Scientist: The target is alpha-toxin Cn12 from the scorpion Centruroides noxius: RDGYPLASNGCKFGCSGLGENNPTCNHVCEKKAGSDYGYCYAWTCYCEHVAEGTVLWGDSGTGPCRS

The starting binder is an antibody Fv: VH: EVQLVESGGGLVQPGGSLRLSCAASGFTFSDYNMNWVRQAPGKGLEWVGEIKSKRRGGTTHYAESVKGRFTISRDDSKNSLYLQMNSLKTEDTAVYYCARTQPELTPSGYFYYYMDPWGQGTTVTVSS VL: DIVMTQTPLSLSVTPGQPASISCKSSQSLVFKDIPADLNWVLQKPGQSPQRLIYEASKRFSGVPDRFSGSGSGTDFTLKISRVEAEDVGVYYCMQLRYGPTFGQGTKLEIK

Folding the sequences together gives this model.
């Protein structure tokens, strides 16, 4: 599945710059989602091909974001 | 038993070509990113390149020292990793290892990555 | 490419004494709340490399507790509290954030 990686504070990861194949989001997706492809969508990182068992932003019990 | 076995090493002249193989067993090969790492005689380890699993895009990445000369490929139906080496130079002389990139999910929700297992290595000698 | 620089390149230690190995990366390996993707490996004489430390400071299962890792950002250290004869070999730091790269290695010998 695809989705937004979940930060330790319950928030999404912010980004800027290139949308597709974004270096920042690729790194976030590797570490938080077991994925090596991420893009920056609406200033937040989005991961494709998320590893099985990964908890993503918006899954049950993951909120709220505590900035 | 998780195992990687390299083969195809040998003696070759500068400018020549050689193809290395890495046979995998004991795990679902198609799920993992794979690496080639080499070690020149009396020197340290040097990463050569990687190939991602199909699920992770199947792309290849190479060290600058080998770009344009080496090609990594995989055949998931044969559980095999390959390294095609062209335009070989004397500085390519080394023991070549294949290694699996192992992802692990921590209780804190991060993946960490490491190379395990490593093969036993196959020796390539480039000399005239 | 990220350059990993190890010091010293060679270390001779009396058994039972401590050893310390430094590894510096040319770029930070830490991003936001994401831990450093820094590993330590050991290559014993005549063997393939074997895992020791992940995420800069965490020991793999089966690694003796005399091995400890520390550091963040660009500066990392591997310490052996009491060197034993079985610890002989070459130690490498390895980063995995920007395509894998290794330090030059540190050869540990017993004197």
């Amino acid at each position: 599945r695809d989705g937004y990686p979940l930060a330790s504070n319950g928030c999404k990861f912010g980004c800027s710059g290139l949308g597709e194949n974004n270096p920042t989001c690729n790194h976030v997706c590797e570490k938080k989602a077991g994925s090596d492809y991420g893009y920056c969508y609406a200033w937040t990182c989005y991961c494709e091909h998320v590893a099985e068992g990964t908890v993503l932003w918006g899954d049950s019990g993951t909120g709220p974001c505590r900035s | 038993e998780v195992q990687l076995v390299e083969s195809g090493g040998g003696l070759v002249q500068p400018g020549g070509s050689l193809r290395l193989s890495c046979a995998a067993s004991g795990f679902t090969f198609s799920d993992y990113n794979m690496n080639w790492v080499r070690q020149a005689p009396g020197k340290g380890l040097e990463w050569v390149g990687e190939i991602k699993s199909k699920r992770r895009g199947g792309t290849t990445h190479y060290a600058e020292s080998v770009k344009g000369r080496f090609t990594i490929s995989r055949d998931d139906s044969k559980n095999s990793l390959y390294l095609q080496m062209n335009s070989l130079k004397t500085e390519d002389t080394a023991v070549y290892y294949c290694a699996r990139t192992q992802p692990e999910l921590t209780p804190s929700g991060y993946f960490y990555y490491y190379m395990d297992p490593w093969g036993q290595g196959t020796t390539v000698t480039v000399s005239s | 490419d990220i350059v990993m620089t190890q010091t010293p390149l060679s270390l001779s230690v009396t058994p039972g004494q401590p050893a310390s190995i430094s590894c510096k990366s040319s770029q930070s390996l830490v991003f936001k709340d994401i831990p450093a993707d820094l590993n330590w490996v050991l290559q014993k004489p005549g063997q393939s490399p074997q895992r020791l430390i992940y995420e800069a400071s965490k020991r793999f299962s089966g690694v003796p507790d005399r091995f400890s890792g520390s550091g963040s950002g660009t500066d990392f250290t591997l310490k052996i509290s009491r060197v034993e004869a079985e610890d002989v070999g070459v130690y490498y730091c390895m980063q995995l954030r920007y395509g894998p790269t290794f330090g030059q290695g540190t050869k540990l010998e017993i004197k």

Which site are we looking at?

Colleague: A helical stretch of the toxin carrying T24, H27, V28, E30, K31 and K32, with loop residues including S8, F13, G14, G34, D36 and H49. All structures and binding outcomes here are computed predictions, not assay results. I label binder residues heavy or light, numbered sequentially along each chain; unlabelled residues are the toxin's.

Scientist: What happens with heavy Y110E/light I34A?

Colleague: The starting design has no reliable placement on the toxin, so the old contacts are unknown. This variant is inferior by the score. Its placement is uncertain too, leaving the loss unexplained.

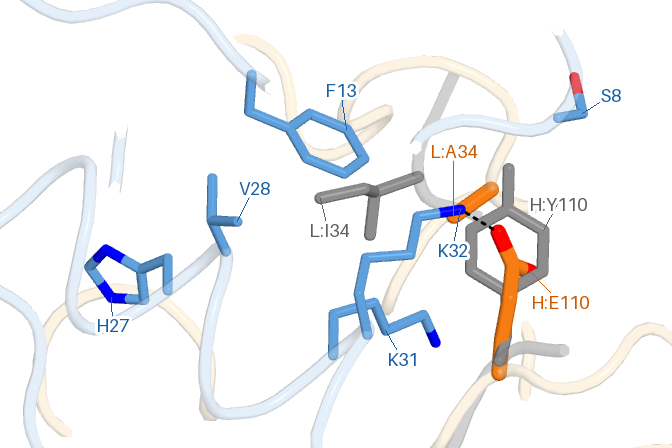
Heavy Y110E/light I34A is shown with old side chains gray, new ones orange, and toxin S8, F13, H27, V28, K31 and K32 blue. Here and below, any dashes link polar atoms that lie close in one sampled model; only those that persist from model to model count as bonds in the text.

Scientist: And light K32Y?

Colleague: The lysine has no dependable contacts. The predicted effect is neutral, so the start remains the current lead. The tyrosine does find a position, resting against F13 and hydrogen-bonding to the G14 backbone, but that alone seems insufficient.

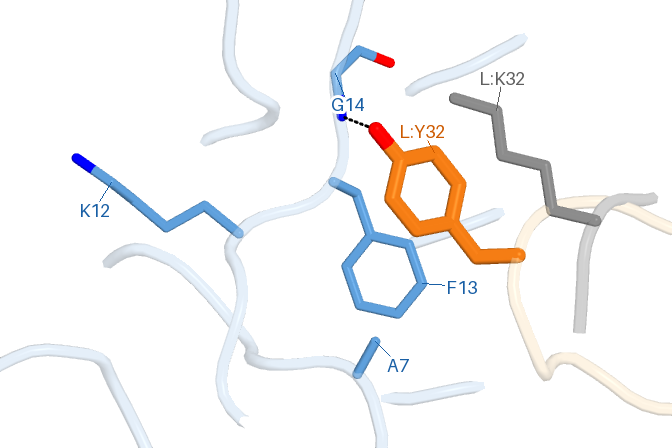
Light K32Y appears with toxin A7, K12, F13 and G14.

Scientist: What about adding a hydroxyl with heavy F111Y?

Colleague: What the phenylalanine touches is unknown at this stage. The predicted effect is negative. The variant has no trustworthy pose from which to infer a reason.

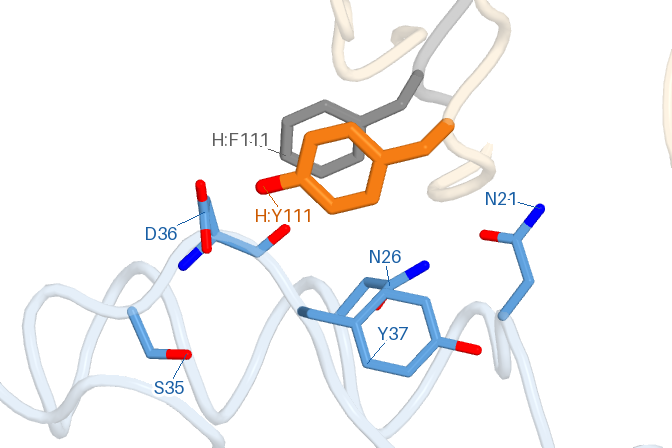
Heavy F111Y is drawn with toxin N21, N26, S35, D36 and Y37, the old binder overlaid on the new pose.

Scientist: How does heavy K52I/Y113N fare?

Colleague: Neither old residue can be placed, and by the score the pair is inferior. A charge and an aromatic ring are removed, but with the docking still unresolved, I can't say which matters.

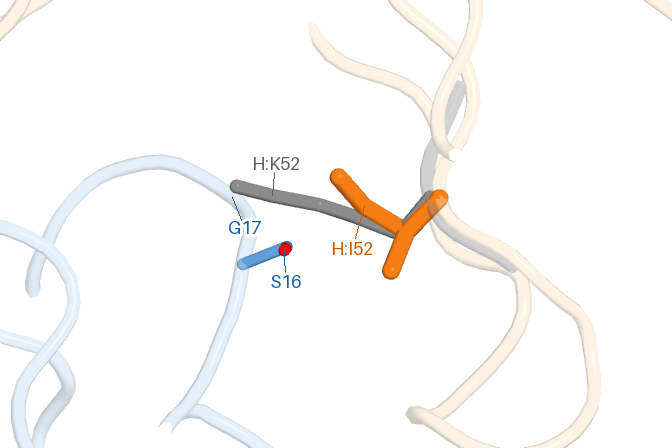
Heavy K52I is drawn with toxin S16 and G17, the old binder overlaid on the new pose.

Scientist: Suppose we take light K32Y/I34M.

Colleague: Both sit in CDR-L1, without established contacts. This variant is superior by the score and becomes the current lead. Light Y32 lies against F13, T24 and V28 and hydrogen-bonds to the G14 backbone, while light M34 meets F13, V28 and K31. Since the tyrosine alone is neutral, the flexible methionine probably helps complete a hydrophobic patch, though its effect without the tyrosine is unknown.

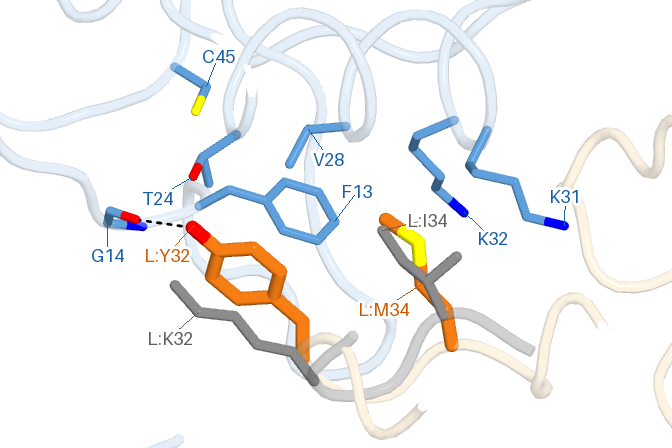
Light K32Y/I34M is shown with toxin F13, G14, T24, V28 and K31.

Scientist: From there, what does light Y32G do?

Colleague: It removes the tyrosine touching F13, T24, V28 and the G14 backbone. The predicted effect is strongly negative, and the binder loses its defined placement. Glycine presumably leaves that surface uncovered and loosens the loop.

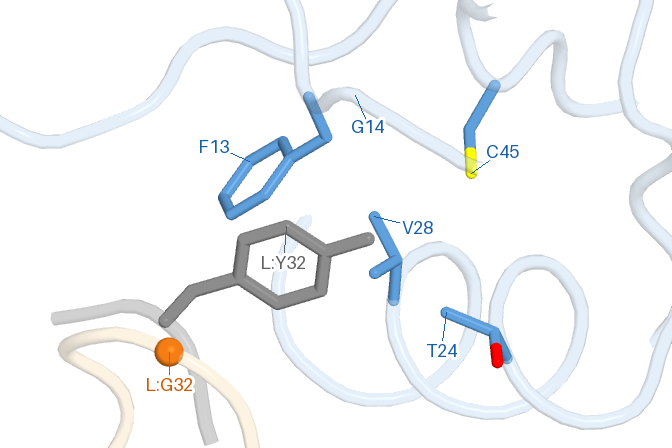
Light Y32G appears with toxin F13, G14, T24, V28 and C45.

Scientist: And light L96Y, in CDR-L3?

Colleague: The leucine only grazes H27. The predicted effect is positive, so this swap joins the current lead. The tyrosine also just brushes H27. Elsewhere, heavy Y110 gains contact with K31, while light D37 loses its hydrogen bond to H27 and its packing against K31. The benefit may be indirect; these contacts don't clearly explain it.

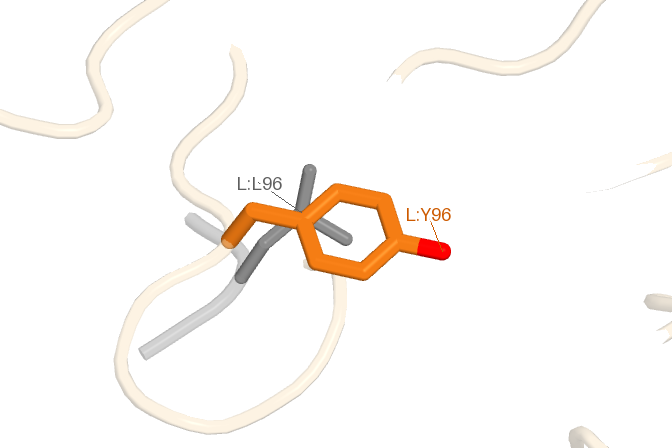
Light L96Y is shown with no toxin residue near enough to draw.

Scientist: What comes of light D37Y/R97Y?

Colleague: Light D37 forms a salt bridge with K31, and light R97 leans on H27. The variant is far inferior by the score. Light Y37 touches K31 without pairing charges, and light Y97 contacts H27, with backbone hydrogen bonds to H27 and K31. The pose shifts, gaining heavy-chain bonds to D36 and H49 but losing CDR-H3 contacts with K31 and K32. That shift and the missing salt bridge may be responsible, though neither swap is isolated.

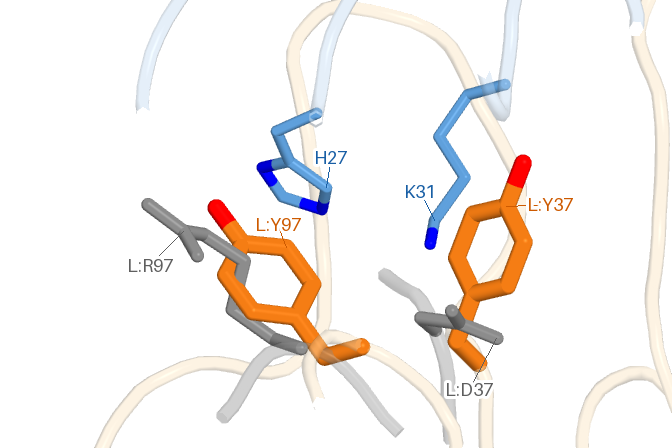
Light D37Y/R97Y is drawn beside toxin H27 and K31.

Scientist: How about light Y32T?

Colleague: The tyrosine now covers F13, G14, T24 and V28, with its bond to the G14 backbone. The predicted effect is large and negative. Threonine scarcely reaches F13, and light D33 loses its bond to the S8 backbone, although heavy-chain bonds to D36 and H49 appear. A hydroxyl on a short side chain apparently cannot replace the ring's reach.

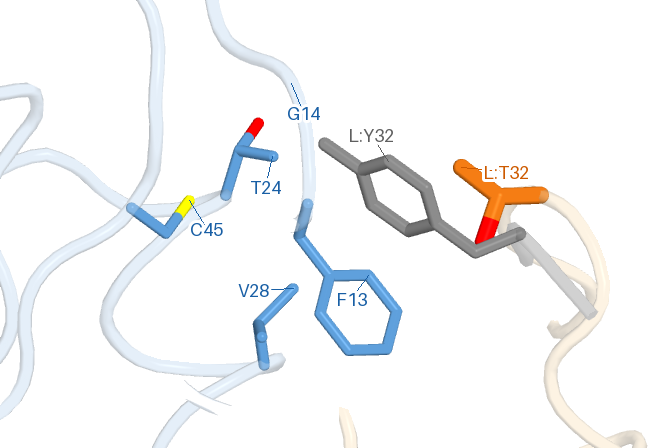
Light Y32T appears with toxin F13, G14, T24, V28 and C45.

Scientist: In CDR-H3, what about heavy F111L?

Colleague: The phenylalanine lies along K31, K32, A33 and G34, and its backbone hydrogen-bonds to K31. By the score, leucine is much inferior. It keeps the backbone bonds but touches only K31, and heavy G109 loses its bond to K32. Despite some gains elsewhere, this end of the helix seems to need a broad, flat ring.

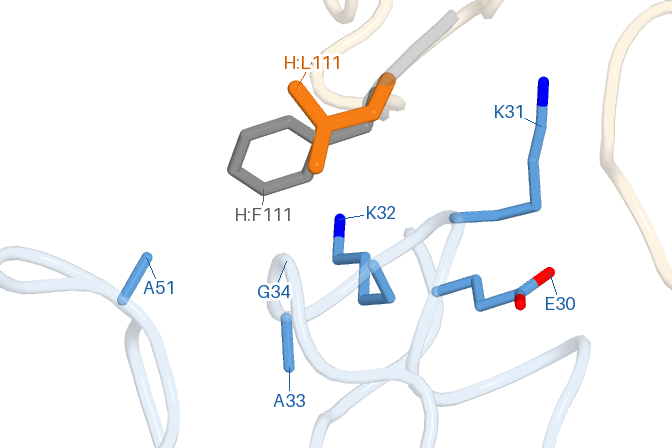
Heavy F111L is shown with toxin E30 through G34 and A51.

Scientist: And heavy F111Y on the current lead?

Colleague: We begin with the same ring along K31 through G34. This time the predicted effect is slightly positive, and the swap is carried forward. Tyrosine keeps the same contacts, so they don't explain the small gain. Its opposite effect in the starting design suggests that its value depends on the light-chain swaps settling the pose.

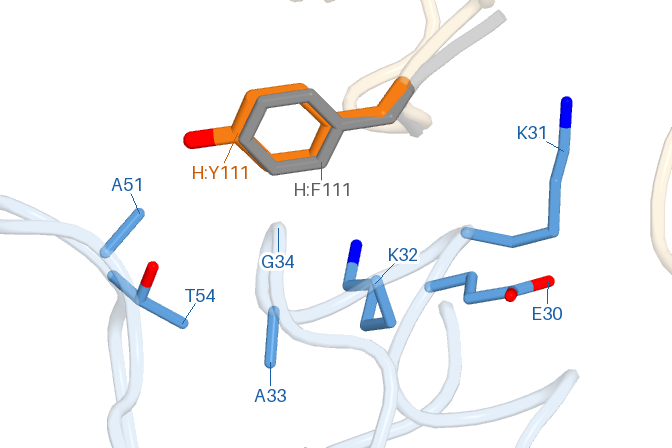
Heavy F111Y is shown with toxin E30 through G34, A51 and T54.

Scientist: What does light Y32L give?

Colleague: It replaces the tyrosine spanning F13, G14, T24 and V28, and the result is far inferior by the score. Leucine only skims F13 and V28 and makes no bond to G14. New bonds reach G34 and T54, but the heavy K52 salt bridge to E30 goes, as do contacts from light F31 and light D33. Hydrophobicity alone looks insufficient here.

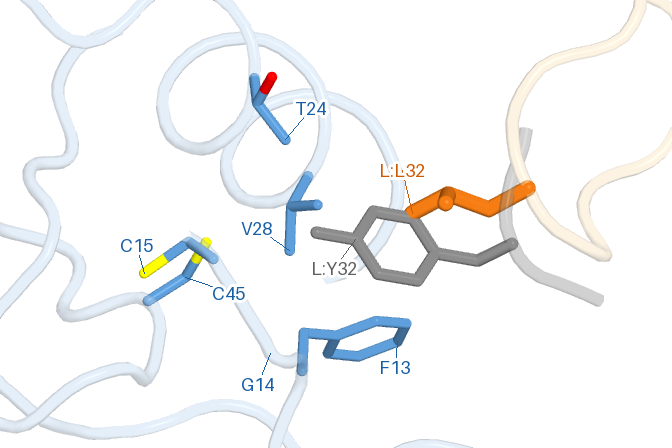
Light Y32L appears with toxin F13, G14, C15, T24 and V28.

Scientist: What about a larger ring, heavy Y110W?

Colleague: This CDR-H3 tyrosine rests against K31 and K32. The predicted effect is negative. Tryptophan keeps both and reaches F13, but light Y32 loses its bond to G14, heavy Y111 a backbone bond to K31, and light F31 its contact with T24. The extra bulk may displace its neighbours, outweighing the added contacts.

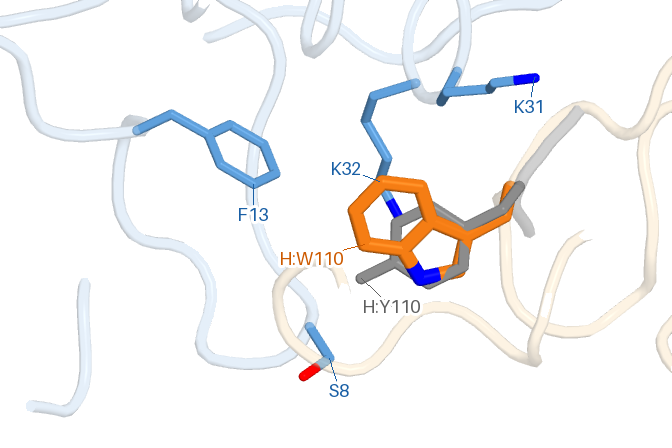
Heavy Y110W is drawn with toxin S8, F13, K31 and K32.

Scientist: And light Y32K/M34L?

Colleague: Light Y32 covers F13, G14, T24 and V28, and light M34 touches F13 and K31. The predicted effect is sharply negative, with no credible docking left. Losing the tyrosine is a plausible cause, given its other replacements, but the leucine's share can't be separated.

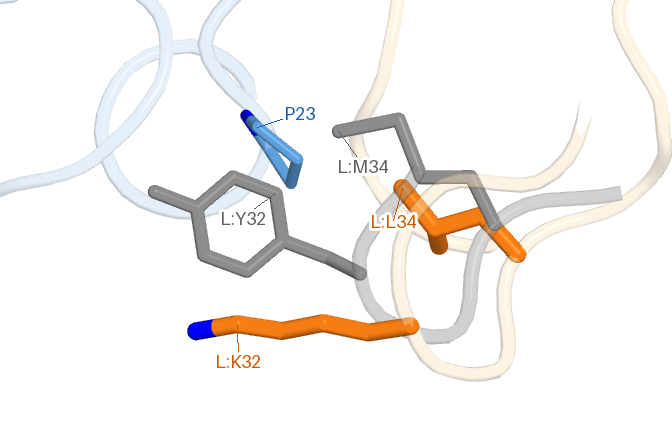
Light Y32K/M34L is drawn with toxin P23, the old binder overlaid on the new pose.

Scientist: How does light D33Q compare?

Colleague: This CDR-L1 aspartate hydrogen-bonds to S8. Glutamine is greatly inferior by the score. It hardly meets S8, and although contacts appear at G34, H49 and A51, the E30 salt bridge and some packing against K31 and V28 disappear. The short, charged side chain may help hold the wider interface in register.

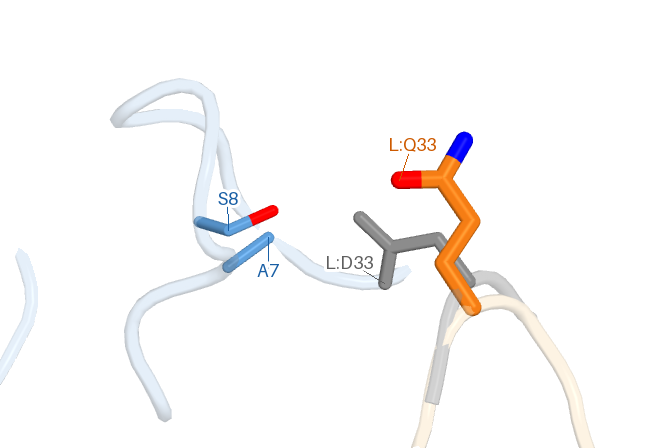
Light D33Q appears beside toxin A7 and S8.

Scientist: What happens with light R97K?

Colleague: The arginine, in CDR-L3, lies against H27. The variant is about level by the score, so the current lead stands. Lysine keeps that contact, while heavy R56 gains a bond to G34 and heavy Y110 loses touch with K31. Either long, basic side chain seems to serve.

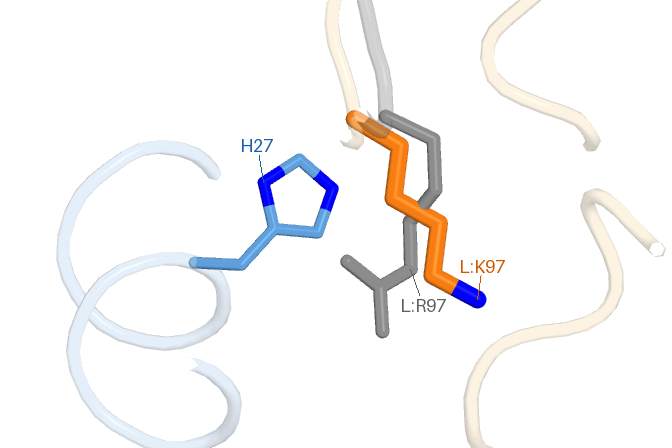
Light R97K is shown beside toxin H27.

Scientist: In CDR-H2, what about heavy R56Y?

Colleague: The arginine sits against D36. The predicted effect is negative. Tyrosine keeps that contact and hydrogen-bonds to the G34 backbone. Other contacts appear too, but heavy G109 loses its backbone bond to K32. That loss might contribute, though the contacts give no clear explanation.

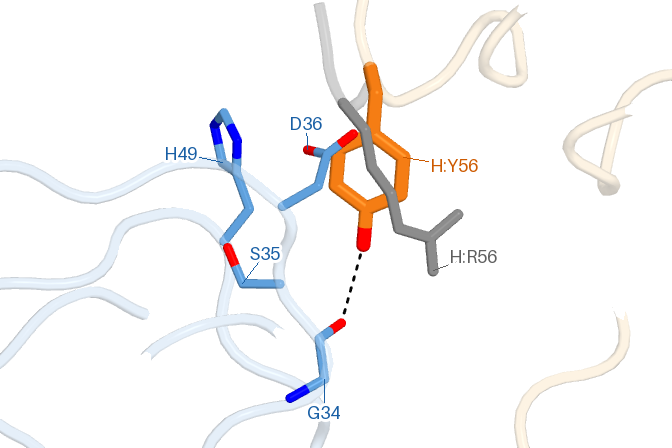
Heavy R56Y appears with toxin G34, S35, D36 and H49.

Scientist: And the pair heavy N33Y/R56Y?

Colleague: Heavy N33, in CDR-H1, has only a glancing contact with D36, which heavy R56 also touches. The predicted effect is roughly neutral, and neither swap is kept. Heavy Y33 lies against D36 and hydrogen-bonds to it, heavy Y56 touches D36 and H49 and bonds to the H49 backbone, and heavy Y113 gains contact with K31. Heavy N33Y appears to offset the cost of heavy R56Y.

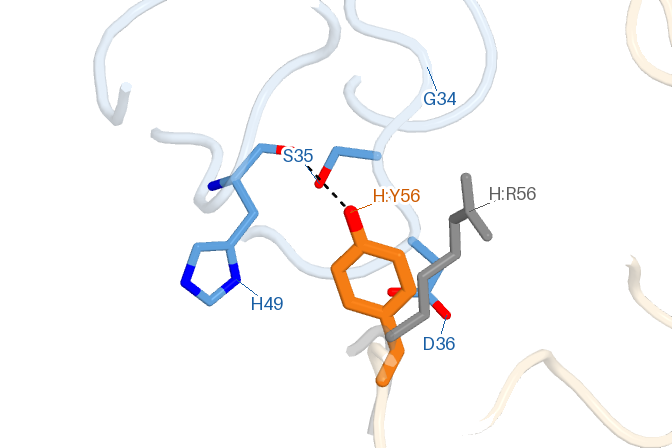
Heavy R56Y from the paired variant appears with toxin G34, S35, D36 and H49.

Scientist: What does light D33L do?

Colleague: It replaces the aspartate bonded to S8. By the score it is far inferior, and the binder can no longer be placed reliably. Leucine is similar in size, but its side chain cannot hydrogen-bond, which suggests that polarity matters here as well as length.

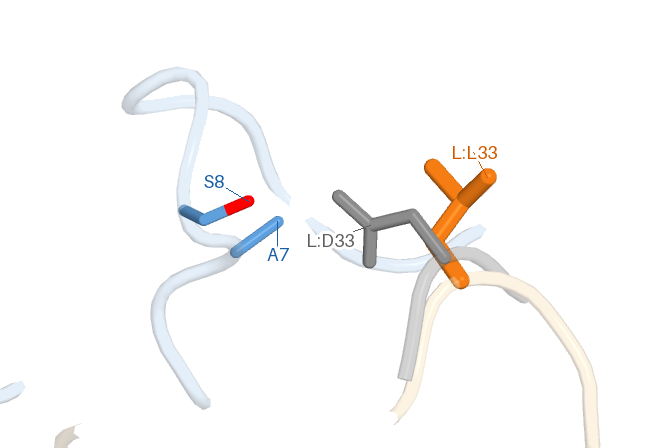
Light D33L is drawn beside toxin A7 and S8.

Scientist: Which design is best overall?

Colleague: The one with light K32Y/I34M/L96Y and heavy F111Y. It is far superior to the start by the score, although its predicted interface is only moderately confident. Its sequence is: VH: EVQLVESGGGLVQPGGSLRLSCAASGFTFSDYNMNWVRQAPGKGLEWVGEIKSKRRGGTTHYAESVKGRFTISRDDSKNSLYLQMNSLKTEDTAVYYCARTQPELTPSGYYYYYMDPWGQGTTVTVSS VL: DIVMTQTPLSLSVTPGQPASISCKSSQSLVFYDMPADLNWVLQKPGQSPQRLIYEASKRFSGVPDRFSGSGSGTDFTLKISRVEAEDVGVYYCMQYRYGPTFGQGTKLEIK

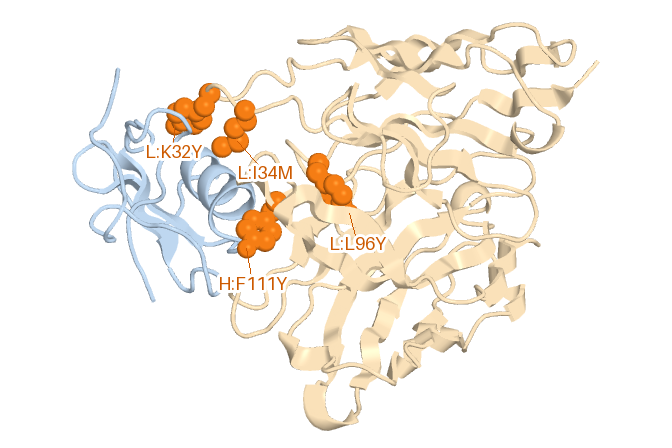
The whole final complex shows the toxin in pale blue, the binder in pale orange, and side chains that differ from the start as orange spheres.

Scientist: So what does this target want from a binder?

Colleague: The predictions favor aromatic cover on two patches. At F13, G14, T24 and V28, they favor tyrosine at light 32, combining a ring with a hydrogen bond to the toxin backbone. Around it, light M34 and light F31 add nonpolar contact, and light 33 does best as an aspartate bonded to S8. Along K31 through G34, they favor an aromatic at heavy 111, narrowly tyrosine once the light-chain swaps are present, with tyrosine rather than tryptophan at heavy 110.

The modelled interface also pairs charges, heavy K52 with E30 and light D37 with K31, though no single swap isolates either. Tyrosine is preferred to leucine at light 96 for unclear reasons, and light 97 accepts arginine or lysine.

The predictions argue against small or aliphatic residues at light 32, glutamine or leucine at light 33, leucine at heavy 111, heavy R56Y alone, and light D37Y/R97Y together. Added contacts around G34, D36 and H49 are not expected to make up for disturbing the two central patches.